# A minibinder on a Mytilus death domain protein

The starting design was a 63-residue minibinder that laid its second and third helices against a largely helical patch of a death domain-containing protein from Mytilus. Every structure and outcome described here came from a model's predictions, and none from experiment.

Target sequence: MEEETPELILDFISSKLGTSDIKFLGIHLGLDSNDLETISCDYKNTHEVKFQTLWKWYSKTDSSSYIERLTSALISIENRLAADELNSLDVKQLYFKGEIPIPSKRISDKDLDFLSAQVVTDYQRIARFLGMRQDKLHTYHEKYVKDQALRCLKGCNKMDAVSRKSMCHALNYAERQNLVHQLVNSWNKK

Starting binder: MSKEEKKYKKLKKKVRRKLPDPEYAVQYLEFALELAKKAPNSPESKRIMRVIEKHVEKRLKEA

Predicted structure:
């Protein structure tokens, strides 16, 4: 479920870098100013600008050695902390550690509807953690971001049934522990 | 125009004159110029500008 896909790895490292570092890293990795300007114009969400910058580079490269190349680049721009975090990444360390009622139970449509209104800025991160590949993720288009997020989360659930446990882990990864607690509370109120 | 901005513009001219393949170094200096204009005093900007300066000086020394 939580595969170490390029989507997840690049999403993770994006959360560890500032906007100026991402732009500089993109330049170091060979993106030109048109690439960087287009991405900055196309995405209003800061995290998505960072992810899409790295994804643009990855798409041009698509190398099995991309982690090594990214590590070297991070060291070259003197961001050793980010390089170390990339190389010590253990997805299990990002899991939610609290109690989850009936953790194997499939996430409900009611739960997804609730979440869609709450994660309008970070549903992509949740989807990437749940294993959605970028070529599928970029296909979700709706007039309202809430509806787009809902389609995306439902897409994750169709792709591979998402348990309460998996959703709590994804939300913890995205630093939305407050939403984990709200879901757990709702699950306990029966 | 700031002292840093003048430095990076001068370095751009120098790399175009001295390097056989200056485009990458020019792109670095264009970014340094952007940082010098928009956020010259942030710790992140200062670190990046320093890294760019070291890279360009190394390239010029090797040329």
């Amino acid at each position: 479920m939580e595969e170490e896909t390029p989507e997840l790895i690049l999403d993770f490292i994006s959360s560890k870098l500032g906007t100026s570092d991402i732009k500089f890293l993109g330049i170091h990795l060979g993106l030109d100013s048109n690439d960087l300007e287009t991405i900055s114009c196309d995405y209003k969400n800061t995290h998505e600008v960072k992810f899409q910058t790295l994804w643009k580079w990855y798409s041009k490269t698509d190398s099995s050695s991309y982690i090594e190349r990214l590590t070297s680049a991070l060291i070259s721009i003197e961001n050793r902390l980010a390089a170390d975090e990339l190389n010590s990444l253990d997805v299990k360390q990002l899991y939610f550690k609290g109690e989850i009622p009936i953790p194997s139970k499939r996430i409900s449509d009611k739960d997804l509807d609730f979440l869609s209104a709450q994660v309008v800025t970070d549903y992509q991160r949740i989807a990437r953690f749940l294993g959605m590949r970028q070529d599928k993720l970029h296909t979700y288009h709706e007039k309202y971001v809430k509806d787009q997020a809902l389609r995306c989360l439902k897409g994750c659930n169709k792709m591979d049934a998402v348990s309460r446990k998996s959703m709590c882990h994804a939300l913890n990864y995205a630093e939305r522990q407050n939403l984990v607690h709200q879901l757990v509370n709702s699950w306990n109120k029966k | 125009m700031s002292k840093e901005e003048k430095k990076y513009k001068k370095l751009k001219k120098k790399v175009r004159r001295k390097l056989p393949d200056p485009e990458y170094a020019v792109q670095y200096l264009e970014f340094a110029l952007e940082l010098a204009k928009k956020a010259p005093n942030s710790p992140e900007s200062k670190r990046i500008m320093r890294v760019i300066e070291k890279h360009v000086e190394k390239r010029l020394k090797e040329a």

On helix 2 of the binder, Y28 and F31 rested against target F24 and I27, with Y24 and Q27 alongside, while E34 formed a salt bridge with target K23. On helix 3, binder I48, V51 and I52 gathered around target F24, and E44 lay against target G18, S20 and D21. Binder R47 paired with target D21, and binder R50 and K54 with target E78.

Each step was made from, and compared with, the best design so far, called the reference. Substitutions always refer to the binder.

## Helix 2 against target F24 and I27

The first step combined Y28H with I48T and was strongly disfavored by the calculation. Binder Y28 had packed against target F24, I27 and H28 and hydrogen-bonded to the last, while binder I48 had covered target S20, D21 and F24. Both replacements were smaller and more polar. The variant could not be placed reliably, and this step did not separate their effects.

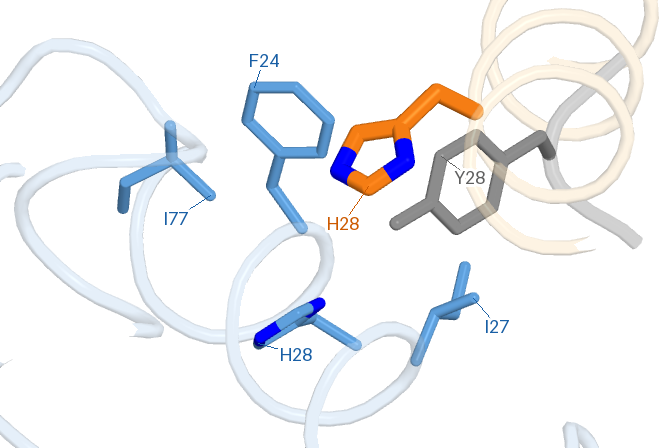
Y28H near target F24, I27, H28 and I77, with the old side chain in gray, the new one in orange and target residues in blue. These views use one predicted model apiece and draw its polar contacts as dashes; the discussion ignores those that don't recur across predictions.

Y28H alone also underperformed badly in silico, so I48T was not needed to explain the previous loss. Again no dependable pose emerged. Histidine retains a ring, but probably lacked the reach and nonpolar surface that let tyrosine cover target F24 and I27 while bonding to target H28.

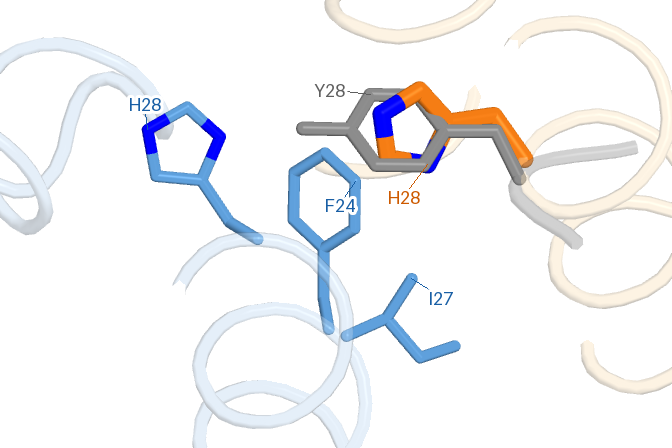
Y28H beside target F24, I27 and H28.

F31L, one turn along the helix, was favored by the calculation and became the reference. The phenylalanine had touched target S20, K23, F24 and I27. Leucine kept all but S20, which also lost contact with binder E44. The contacts alone did not explain the gain, although a smaller, more adaptable hydrophobic side chain may have settled more comfortably here.

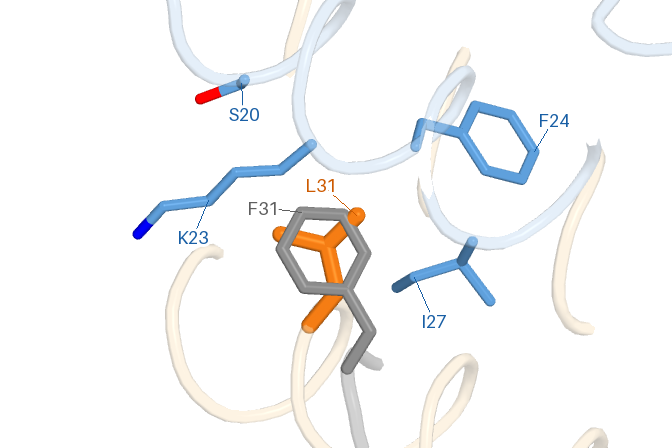
F31L among target S20, K23, F24 and I27.

## The rim near target I27 and E78

Y24L together with K54R outperformed the reference in silico, and both were carried forward. Binder Y24 by then lay against target I27, and leucine preserved that nonpolar contact. On helix 3, arginine took over the lysine's salt bridge with target E78, while binder R50 lost its own. With the partners of both positions unchanged, the cause of the gain was unclear, and neither substitution could be credited alone.

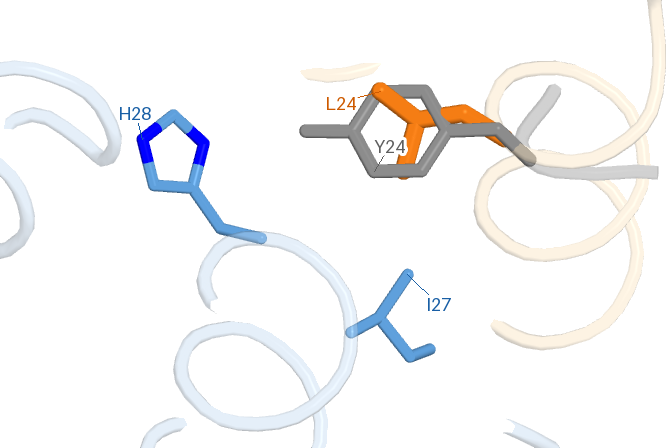
Y24L next to target I27 and H28.

Q27M was neither favored nor disfavored, and the reference kept its glutamine. Binder Q27 had leaned on target I27 and donated a hydrogen bond to the backbone of target L31. Methionine could not make that bond, but retained target I27 and reached target D32 and S33. The added packing may have offset the lost polar interaction.

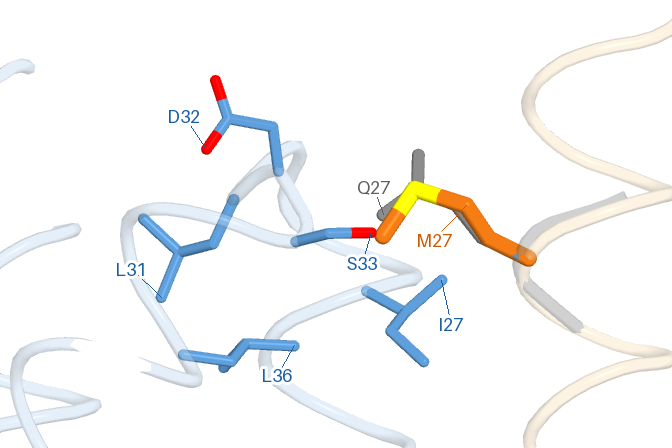
Q27M with target I27, L31, D32, S33 and L36.

Q27K paired with R54K came out about level in silico and was not adopted. The lysine at position 27 only grazed target I27 and made no bond to the target backbone, and binder R47 lost its hydrogen bond to the backbone of target I77. Binder K54 still paired with target E78. Those backbone bonds appeared dispensable, and either basic residue seemed to serve at position 54.

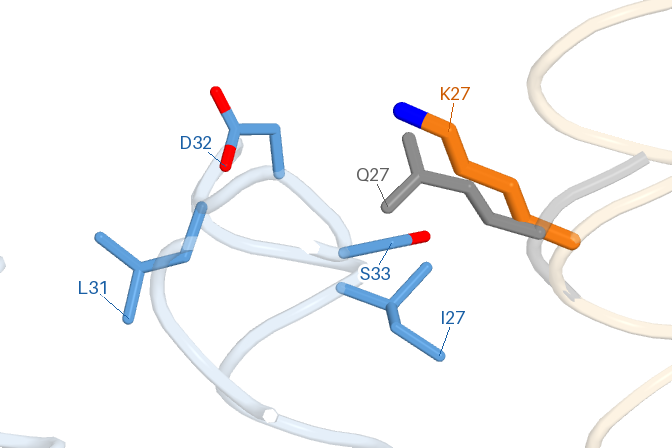
Q27K near target I27, L31, D32 and S33.

The calculation heavily disfavored Q27F combined with Y28N, and found no convincing pose. Phenylalanine replaced the flexible glutamine beside target I27 with a rigid ring, while asparagine was too short and polar to imitate tyrosine's packing on target F24 and I27. The earlier sensitivity of position 28 made Y28N a likely cause, though Q27F might have contributed.

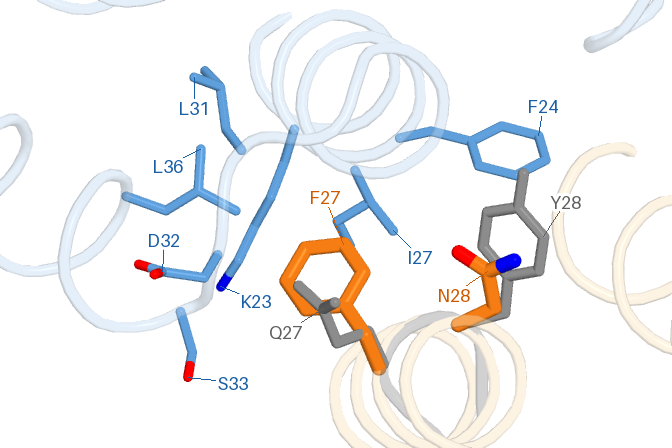
Q27F and Y28N laid onto the earlier design's pose, near target K23, F24, I27 and L31.

## Helix 3 and the target's acidic residues

E44P underperformed by a wide margin in silico. In the reference, this glutamate near the start of helix 3 lay against target S20 and D21 and hydrogen-bonded to the backbone of D21, despite their like charges. Proline could not supply that side-chain bond and may also have altered the local backbone. The resulting complex was too uncertain to interpret.

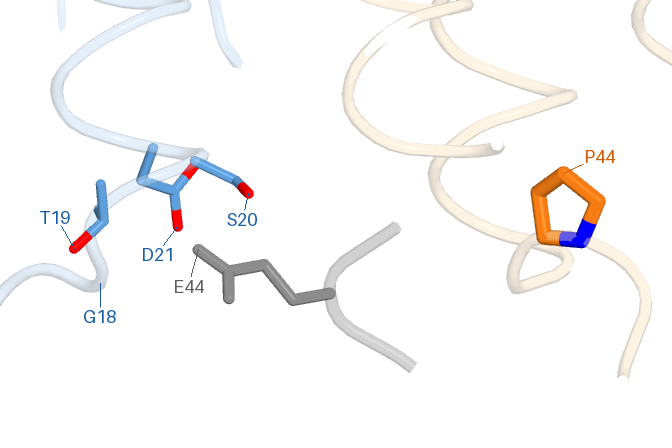
E44P laid onto the earlier design's pose, beside target G18, T19, S20 and D21.

The next step, I48N with I52W, was sharply disfavored by the calculation. Both isoleucines had packed against target F24, with binder I48 also touching target S20 and D21. No trustworthy pose remained. Asparagine may have brought an unsatisfied amide into a nonpolar contact, or tryptophan may have crowded it, and the two possibilities could not be distinguished.

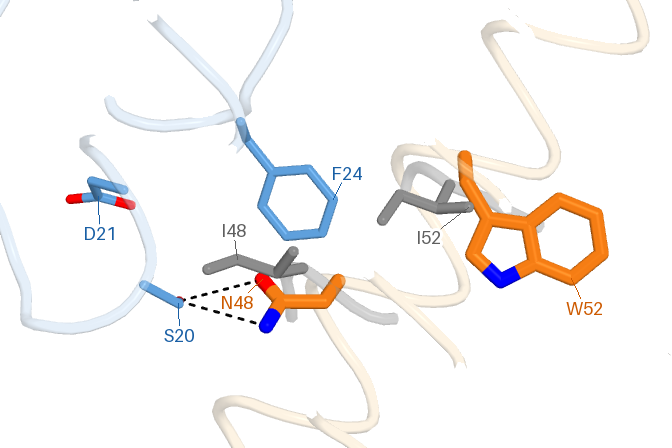
I48N and I52W around target S20, D21 and F24.

Q27K with R54V underperformed the reference in silico. Binder K27 rested on target I27 without the glutamine's backbone bond. Valine, short and uncharged, lost the salt bridge to target E78 and found no lasting partner, while binder E44 gained contact with target G18. This variant differed from the neutral Q27K and R54K pair only at position 54, which pointed to the value of a long, positive side chain there.

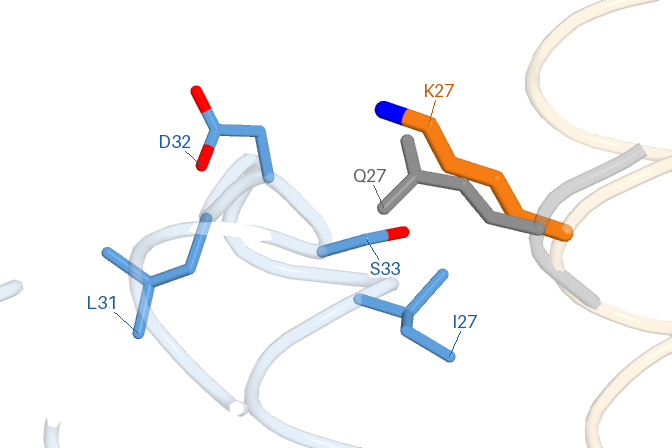
Q27K alongside target I27, L31, D32 and S33.

Combining Q27K with I48K was strongly disfavored, and the binder's placement became uncertain. Position 27 again gave up the glutamine that bonded to the backbone of target L31, a change tolerated earlier, so suspicion fell mainly on I48K. Although acidic target D21 was close, the isoleucine had also covered target F24, where burying a charge would probably be costly.

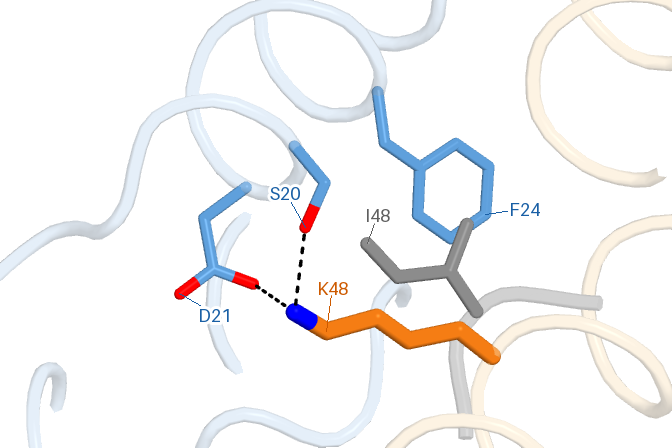
I48K facing target S20, D21 and F24.

E44R fell far below the reference in silico. Reversing the charge might have been expected to relieve repulsion from target D21, yet the calculation produced no reliable complex. Together with the proline result, this suggested that glutamate's fit against target S20 and its hydrogen bond to the backbone of target D21 mattered more than the nearby like charge.

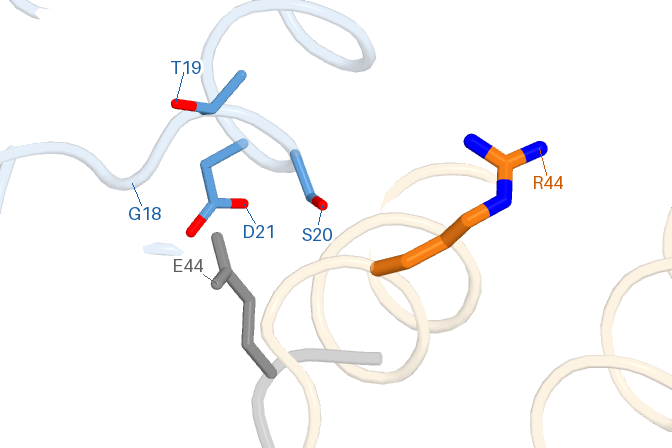
E44R laid onto the earlier design's pose, with target G18, T19, S20 and D21.

## Around the ring of target F24

On helix 2, L31Q was heavily disfavored by the calculation. The leucine had nestled against target K23, F24 and I27, and without it no pose could be assigned with confidence. Glutamine is of similar size, so the likely difficulty was its polar amide on a surface that suited hydrocarbon.

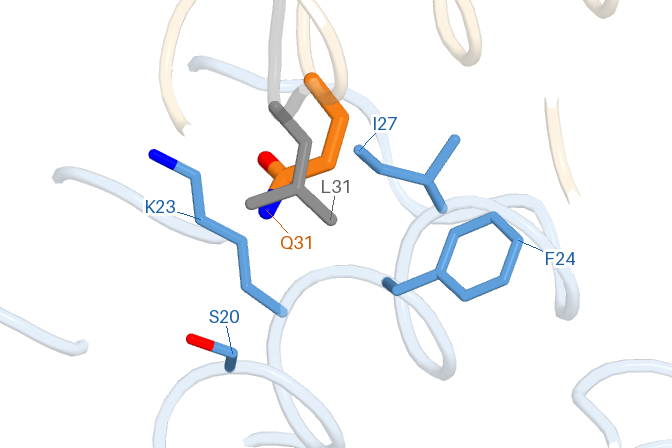
L31Q against target S20, K23, F24 and I27.

Q27E with V51Y also underperformed severely in silico, leaving the arrangement of the chains unresolved. Glutamate could not donate the glutamine's hydrogen bond to the backbone of target L31, and it brought negative charge toward the loop bearing target D32. Binder V51 had fitted among target F24, I77 and E78, where tyrosine may have been too large. Either change could have been responsible.

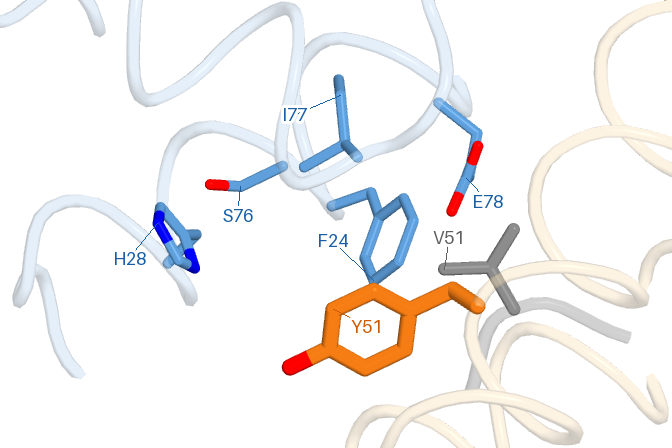
V51Y near target F24, H28, S76, I77 and E78.

E23K together with H55L was favored by the calculation and became the new reference. Binder position 23, on helix 2, made no persistent target contact before or after. Binder H55, on helix 3, had made none either, but leucine there packed against target F24, while binder R47 lost its bond to the backbone of target I77. Extending the hydrophobic cover of target F24 was a plausible explanation, although an indirect effect of the charge reversal could not be excluded.

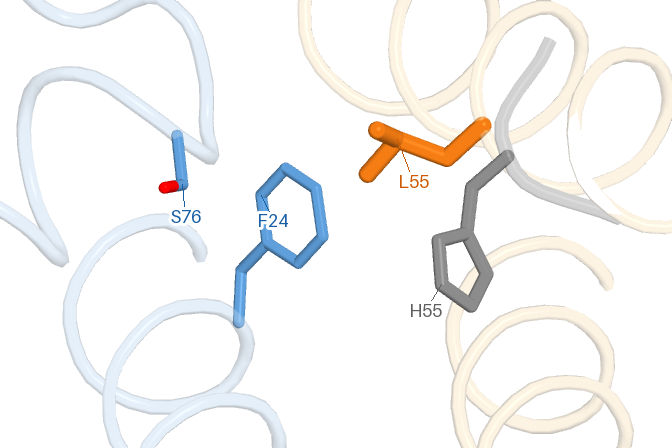
H55L beside target F24 and S76.

R47W underperformed this reference by a large margin in silico. The arginine had formed a salt bridge with target D21, which tryptophan could not replace, and the variant had no well-defined pose. Positive charge probably suited this spot between the like charges of target D21 and binder E44, and the bulky ring may also have fitted poorly.

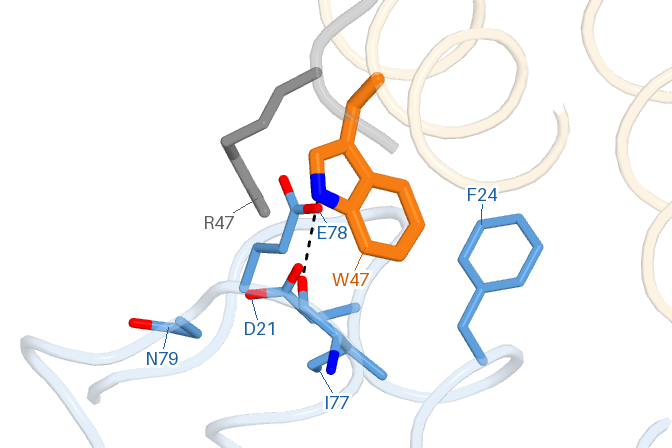
R47W with target D21, F24, I77, E78 and N79.

The calculation strongly disfavored E30K combined with L31Q. Binder E30 had only brushed target S33, whereas binder L31 had packed against target K23, F24 and I27. The binder moved to a different pose in which neither new residue held a contact. L31Q alone had caused a large loss in an earlier reference, so it probably sufficed here, leaving the effect of E30K unknown.

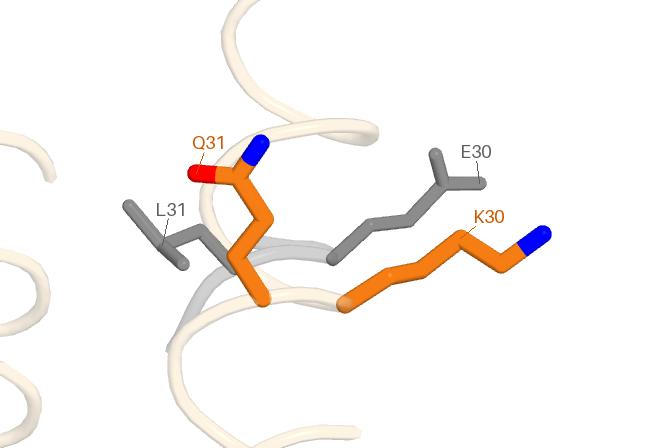
E30K and L31Q, with the old binder laid onto the new pose and no target residue close enough to be drawn.

L31V, too, greatly underperformed in silico. Valine lost target F24 and only skimmed target K23 and I27, and binder Q27 lost its bond to the backbone of target L31. Hydrophobicity alone was apparently insufficient: phenylalanine and leucine had reached the target surface, while the shorter valine fell short.

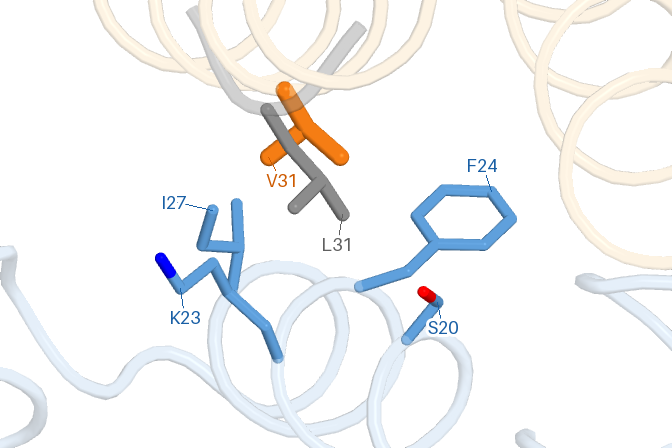
L31V opposite target S20, K23, F24 and I27.

## The interface as a whole

The best design carried E23K, Y24L, F31L, K54R and H55L. It far outperformed the starting design in silico, and its interface was predicted with confidence.

Final binder: MSKEEKKYKKLKKKVRRKLPDPKLAVQYLELALELAKKAPNSPESKRIMRVIERLVEKRLKEA

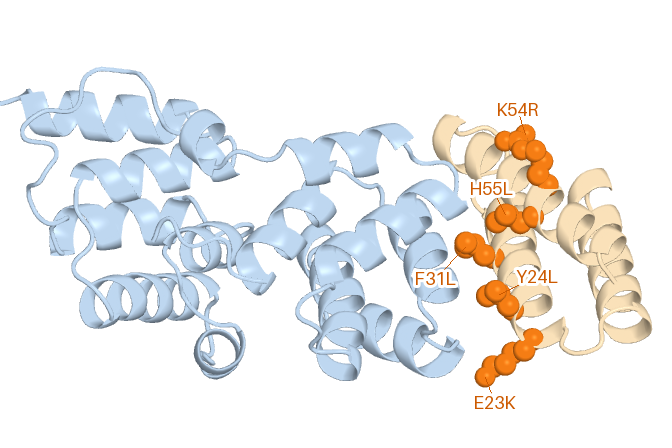
The whole final complex, with the target in pale blue, the binder in pale orange and the side chains that differ from the start as orange spheres.

The predictions favored a closely fitted hydrophobic shell around target F24 and I27. At binder position 28 they preferred tyrosine, which combined packing with a hydrogen bond to target H28. At position 31 they preferred leucine to the larger phenylalanine, and strongly to valine or glutamine. Binder I48, V51, I52 and L55 completed the shell around target F24, and binder L24 lay on target I27, although these positions were changed only alongside others.

At the border, the predictions favored binder E44 at the backbone of target D21, binder R47 paired with its side chain, and arginine or lysine at position 54 facing target E78. Binder E34 kept its salt bridge to target K23 but was never varied. Position 27 was more permissive, accepting glutamine, methionine or lysine. The changes to avoid, by these predictions, were shortening the side chains at positions 28 and 31, bringing polar groups or much greater bulk into the shell, giving up the positive charges at 47 and 54, and replacing E44 merely because it lay near a like charge.